# Reading side-chain swaps in an antibody against a helix-turn-helix protein

A glutamine sits in a loop between two helices, with residues from both antibody chains gathered around it. It belongs to our target, a helix-turn-helix protein from Bacillota, whose sequence here may be a single domain. The binder is an antibody Fv.

Target sequence: MSVDYAAIGQRIKGRRREQKRTQEWLAEQLQVSVGYISQIERGVTKVNLDTLSEIGASLGCDLGELVTGVAASSPLYLDREVAQTLQKMNARQKSMLMEMADLILNY

Starting design: VH: QVQLVQSGAEVKKPGASVKVSCKASGYDVTYYYLHWVRQAPGQGLEWMGRILFVPDEAKYAPRLQDRVTMTRDTSTSTVYMELSSLRSEDTAVYYCARFSLIDKDSYWGQGTTVTVSS VL: DVVMTQSPLSLPVTLGQPASISCKSSQSLVLVSGNNALHWFQQRPGQSPRRLIYKGSIRDSGVPDRFSGSGSGTDFTLKISRVEAEDVGVYYCMQLFQRPYTFGQGTRLEIK

Predicted starting complex, target first:
């Protein structure tokens, strides 16, 4: 199973441009190089969930908006219970979930 | 595994220049800033600036902007900090460091002592 | 420039007792993300600094859980629940909200 990082990157780029923010501004929010932001937006690097969560927080977008439908193999059911559970979580709980998801993805 | 290894100690006269190197290994250097921070004897920490490998870009503390130049060599994963027109108050330990807001790992070089004396 | 003010500047502590260090910024350090752009560093005698806490409250890898960070906006606190001999050193807060990035003056922790 592979993740469509190009789709993730295009969504990030779209949301950033809607807000009229530069790649440099986003890089400063994360204290990373603007080259890294560019690679993420082009999908040429595999962005980790923690970085993706911080990008989403900086752009005011839901992590789910960035990752929905990006699994390239036959999608397992995305059910409404998963979506509802995420909506109930605070930022700390979502951060913990992202760490667990990363472990699952690398299993 | 991540390492920041700096060049050796320097002794300089007032008015000279010094160029300190910092070689990074064990990670993709194009993802992070490398910061330069100095510490005069018995004093606190002072941020001098930071540099990227891609694009080749540096930002400097305004107090040092006229005298500091940061450069990099992507092929060797090495950054350089050059401080010109040295004064006795530039005597310090100079550190390179990597720290960001996205992860829980940070790294500092071992420090390079620069002594400016007549 | 954002001014970072630490107190106390000198902190003698009895071994095994708690310690608390204050850091105040001249302006809010809250990023658009809601995160605080603040780090805490420890410098043991004769060593390079190391980061203990980032985003005001999150411990770096390998940092003991006796260290905790709290606060938001302009007021931040580093706490050590039970001071150990290895905690001797100078502690700095650093803001990364806007350039030039700036440190507090440092707090020297010593065992009584």

All structures and outcomes here are computed predictions, with nothing measured in a lab. Heavy- and light-chain residues carry the prefixes H: and L:, while target residues, such as that glutamine, Q31, have none. Numbering is sequential along each chain and follows no antibody scheme. Each mutant is built on, and compared with, the running best.

## L:V32->F

What happens when phenylalanine replaces this CDR-L1 valine? The swap is predicted to be deleterious, so the starting design stays. L:V32 rests against W25 on a target helix. Two aromatic rings can pair well, but the mutant yields no reliable pose, and we can only infer that the larger side chain fits poorly.

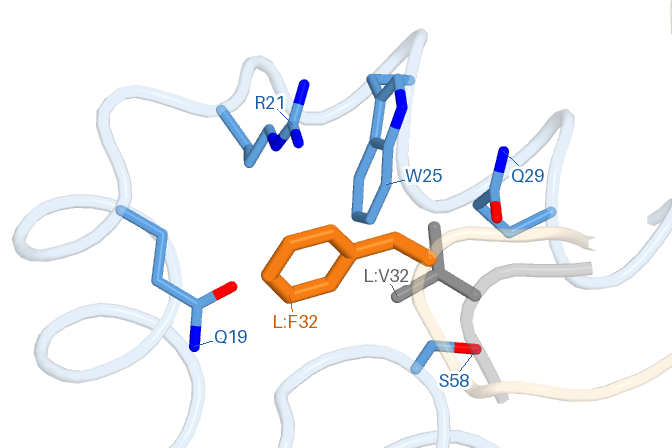
L:V32->F near target R21, W25 and Q29, with the old side chain gray, the new one orange and target residues blue. Only one of the repeated predictions is pictured each time, with dashes for its possible hydrogen bonds; the text follows the consensus of the predictions, so the two can differ.

## H:Y33->L

How does leucine fare in place of this CDR-H1 tyrosine? The predicted effect is positive, and the mutant becomes the running best. The tyrosine hydrogen-bonds to E28 and lies against Q31, V32 and S33. Leucine keeps only the contacts with Q31 and V32, while H:V54 gains a backbone hydrogen bond to S33. A smaller side chain may let the heavy chain settle better around the target loop.

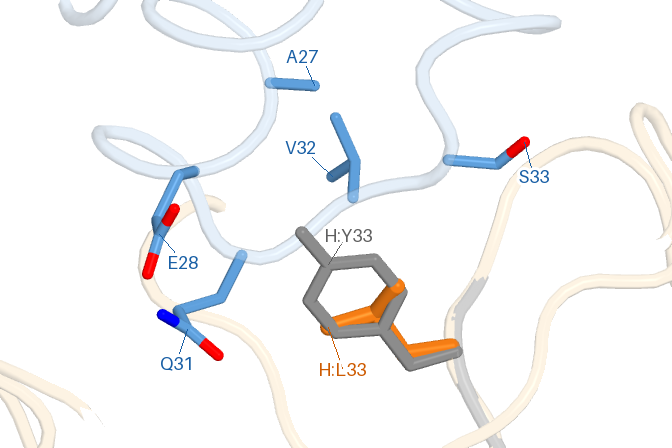
H:Y33->L with target E28, Q31, V32 and S33.

## L:L96->K

What does lysine do at this CDR-L3 position? It is predicted to be strongly deleterious and is dropped. L:L96 sits against Q31, whereas the mutant cannot be placed on the target with confidence. One plausible cause is the cost of bringing a charge into a closely packed spot.

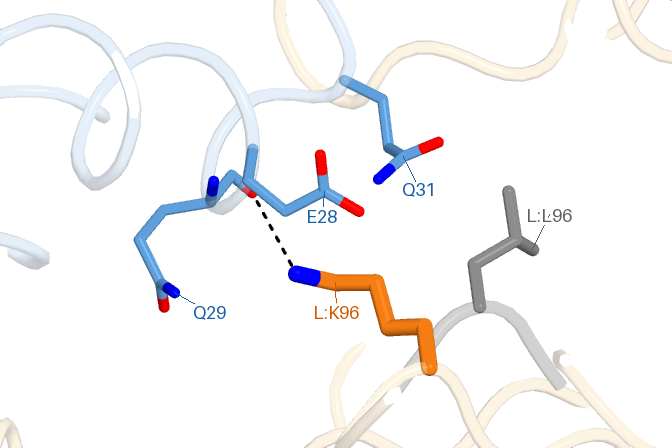
L:L96->K beside target E28, Q29 and Q31.

## H:S100->Q

Suppose this CDR-H3 serine grows into glutamine: what follows? The predicted effect is strongly negative, and serine stays. H:S100 also touches Q31. Although two glutamines could hydrogen-bond, no dependable pose emerges, which suggests there is too little room for the longer side chain.

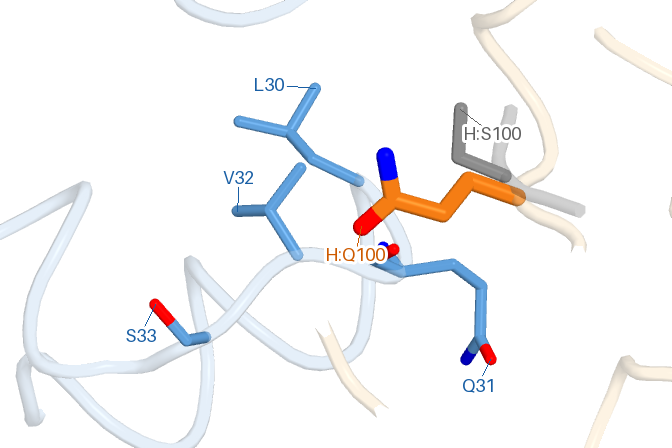
H:S100->Q with target L30, Q31, V32 and S33.

## L:V32->E

How does the CDR-L1 valine compare with glutamate? The swap is predicted to be strongly deleterious, leaving the running best unchanged. Valine offers W25 a compact nonpolar surface, and glutamate brings a charge that prefers water. The mutant's pose is uncertain, but together with the phenylalanine result, this points to a preference for something small and hydrophobic.

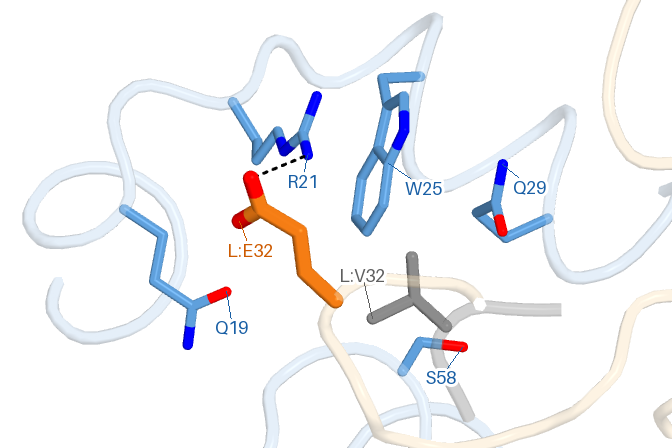
L:V32->E near target R21, W25 and Q29.

## H:S100->L

What if the CDR-H3 serine becomes leucine? Again the predicted effect is large and negative, so the swap is discarded. Where serine nestles against Q31, leucine gives no trustworthy complex. Since a polar and a nonpolar replacement both fare badly, size is the likelier problem.

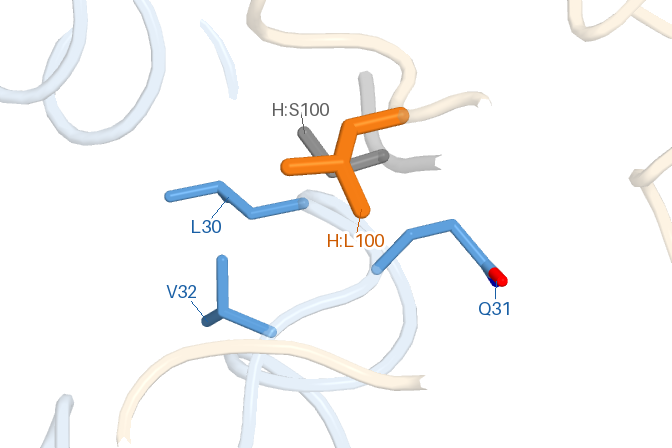
H:S100->L beside target L30, Q31 and V32.

## H:Y31->R

What comes of trading this CDR-H1 tyrosine for arginine? The trade is predicted to be beneficial and joins H:Y33->L in the running best. Both residues pair their backbone with that of S33, lean on Y36 and hydrogen-bond to T45. The contacts therefore don't explain the gain, though the added positive charge is a candidate.

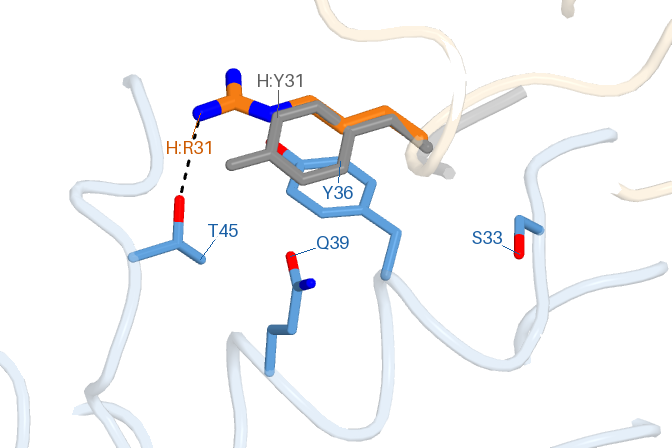
H:Y31->R with target S33, Y36, Q39 and T45.

## H:F99->L

Does it matter if this CDR-H3 phenylalanine shrinks to leucine? The predicted effect is negative, and phenylalanine is retained. Either residue only grazes Q31, but the surroundings change. H:L33 loses touch with V32 and H:S100 with Q31, while H:H35 gains a hydrogen bond to Q31. The ring may act as a support that holds other binder residues in place.

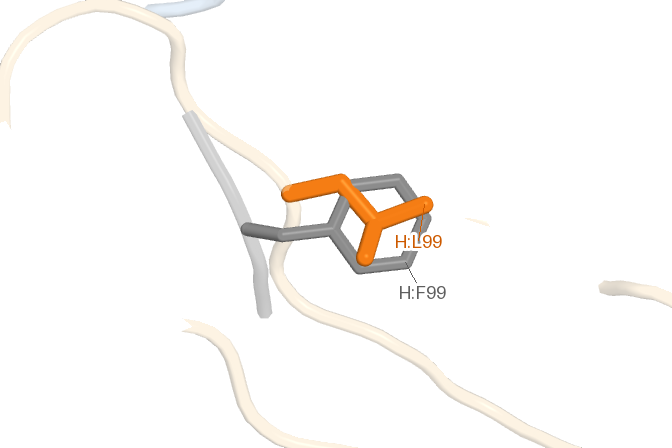
H:F99->L, with no target residue near enough to be drawn.

## H:R31->N

How does asparagine do in place of the new arginine? It is predicted to be strongly deleterious, so arginine remains. H:R31 engages S33, Y36 and T45, but the mutant's placement is too uncertain for a comparison of contacts. Lost reach, lost charge or both could be responsible.

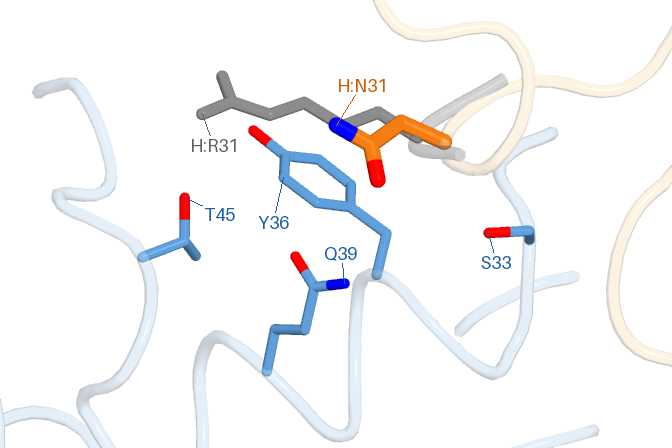
H:R31->N near target S33, Y36 and T45.

## H:L52->E

What happens when this CDR-H2 leucine turns into glutamate? The predicted effect is positive, and the swap is carried forward. Glutamate preserves leucine's contact with S33 and adds a hydrogen bond to the backbone of V34. Meanwhile, S33 gains a backbone hydrogen bond from H:R31 and loses the one from H:V54. V34 lies at the start of a helix, where backbone NH groups often lack partners, so a carboxylate is probably a good match.

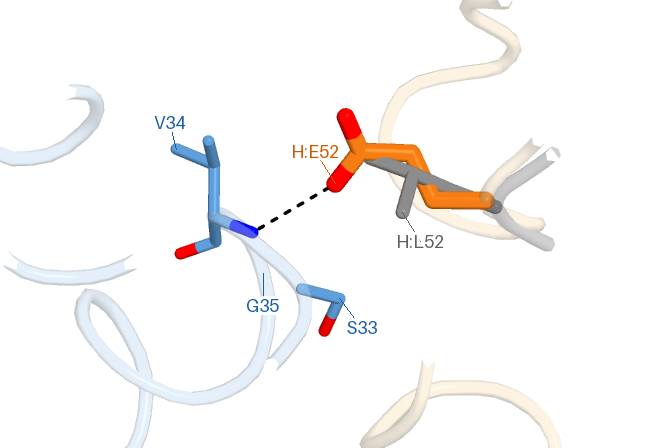
H:L52->E with target S33, V34 and G35.

## H:R31->S

With that glutamate in place, what does serine do at H:R31? It is predicted to be deleterious and is not kept. Serine retains the backbone pairing with S33 and the contact with Y36. It gives up the additional backbone bond to S33 and the hydrogen bond to T45, consistent with a side chain that is too short or lacks a useful charge.

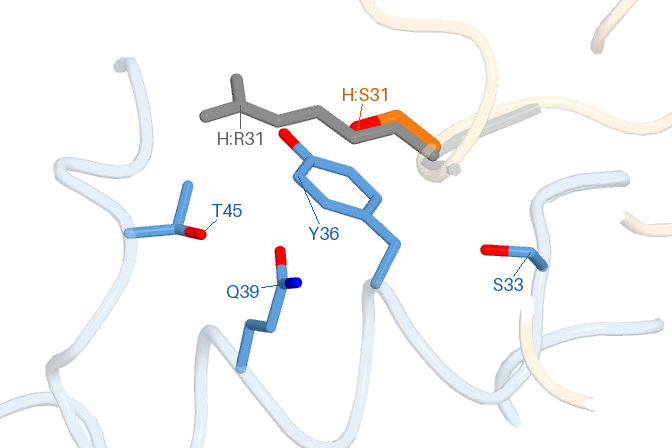
H:R31->S beside target S33, Y36 and T45.

## H:R31->L

And leucine at the same position? The predicted effect is negative, so arginine stays. Leucine holds on to the S33 bonds and to Y36, and H:I102 picks up a contact with E54, but the T45 hydrogen bond disappears. Nonpolar bulk apparently cannot replace what arginine supplies.

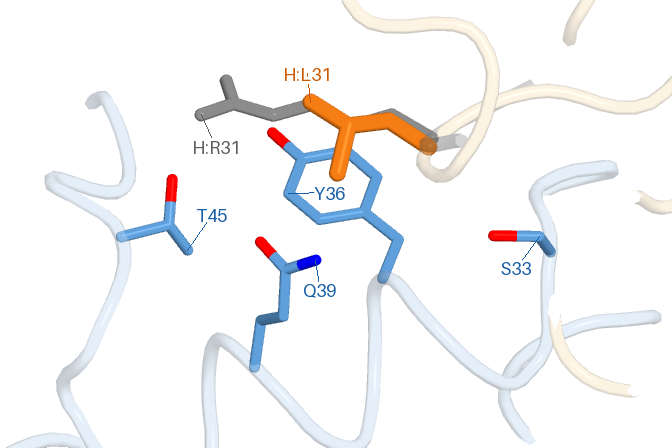
H:R31->L with target S33, Y36 and T45.

## H:R31->K

Where does lysine stand against arginine? The swap is predicted to be neutral, and the running best keeps arginine. Lysine makes the same contacts as leucine, also missing T45, while L:S33 gains a contact with S58.

Compare the variants: tyrosine reaches T45 yet trails arginine, and lysine misses it yet keeps pace. A long, positively charged side chain fits the series better than that hydrogen bond does, although no salt bridge appears here to explain the preference.

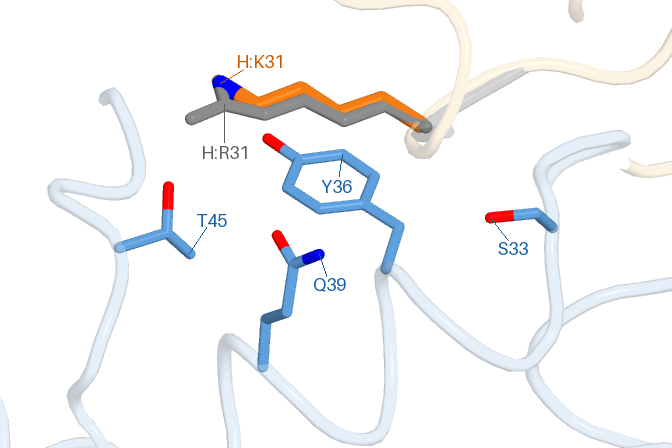
H:R31->K near target S33, Y36 and T45.

## L:Y101->M

What follows when methionine replaces this CDR-L3 tyrosine? Little change is predicted, and tyrosine stays. L:Y101 hydrogen-bonds to E28 and Q31 and presses against Q31, which methionine merely brushes. H:S100 also loses its Q31 contact. However, H:R50 forms a salt bridge with E28 and H:V54 meets G35, which may offset the losses.

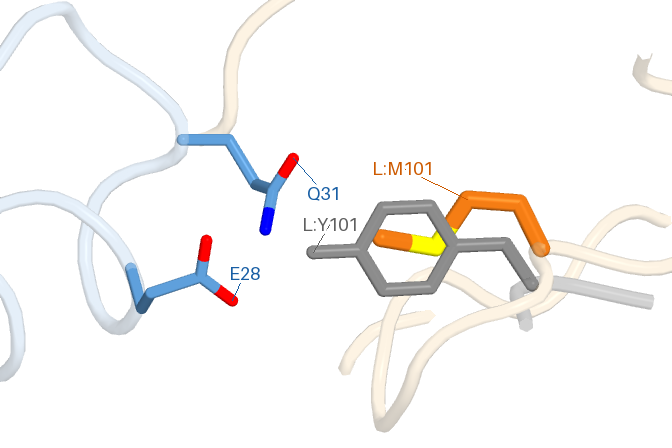
L:Y101->M with target E28 and Q31.

## H:L101->Q

How does the design respond to glutamine in place of this CDR-H3 leucine? The swap is predicted to be neutral and is not adopted. Both residues form a backbone-to-backbone hydrogen bond with L30 and lie against L30 and Q31. That bond uses no side-chain atoms, which may explain the tolerance.

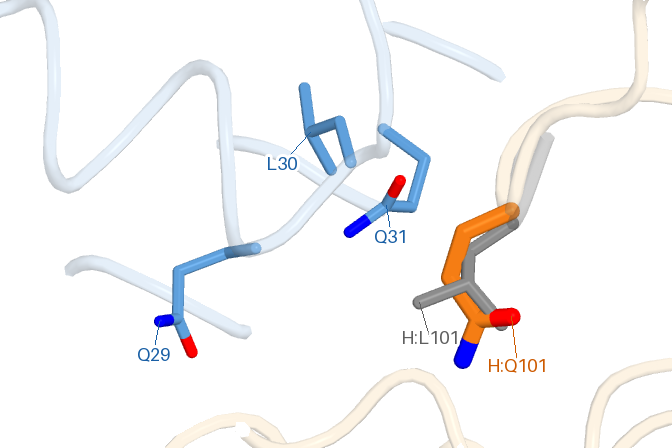
H:L101->Q beside target Q29, L30 and Q31.

## The resulting design

The overall best is H:Y31->R/H:Y33->L/H:L52->E, predicted to be far better than the start, with a confidently modelled interface.

Final design: VH: QVQLVQSGAEVKKPGASVKVSCKASGYDVTRYLLHWVRQAPGQGLEWMGRIEFVPDEAKYAPRLQDRVTMTRDTSTSTVYMELSSLRSEDTAVYYCARFSLIDKDSYWGQGTTVTVSS VL: DVVMTQSPLSLPVTLGQPASISCKSSQSLVLVSGNNALHWFQQRPGQSPRRLIYKGSIRDSGVPDRFSGSGSGTDFTLKISRVEAEDVGVYYCMQLFQRPYTFGQGTRLEIK

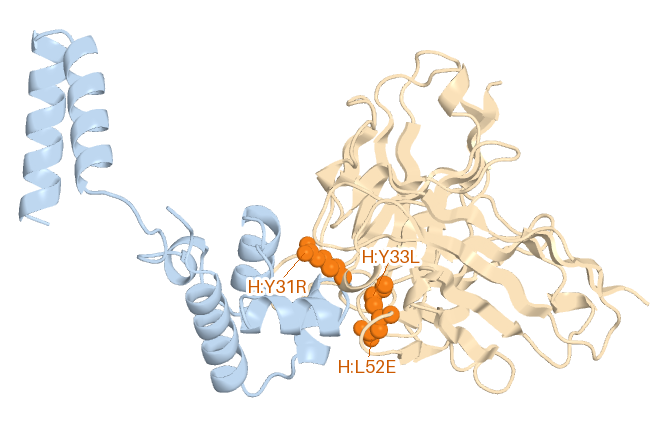
The whole final complex, with the target pale blue, the binder pale orange and the side chains from H:Y31->R/H:Y33->L/H:L52->E as orange spheres.

## What this target wants from a binder

The predictions favor a close fit around the loop from Q31 to S33. H:L33, H:S100, H:L101, L:L96 and L:Y101 surround Q31, while backbone pairing ties H:R31 to S33 and H:L101 to L30. Salt bridges link H:K59 to E24, L:R99 to E28 and L:K55 to E54, though no mutant tests their worth.

On the heavy chain, the favored choices are a long, positive side chain at 31, leucine over tyrosine at 33, and glutamate at 52 to meet the backbone of the target's V34. H:L101 tolerates glutamine and L:Y101 tolerates methionine, with no predicted gain.

The predictions argue against enlarging H:S100, trimming H:F99 to leucine or putting a shorter, uncharged residue at H:R31. On the light chain, they favor keeping L:L96 nonpolar beside Q31, and L:V32 compact and uncharged against W25.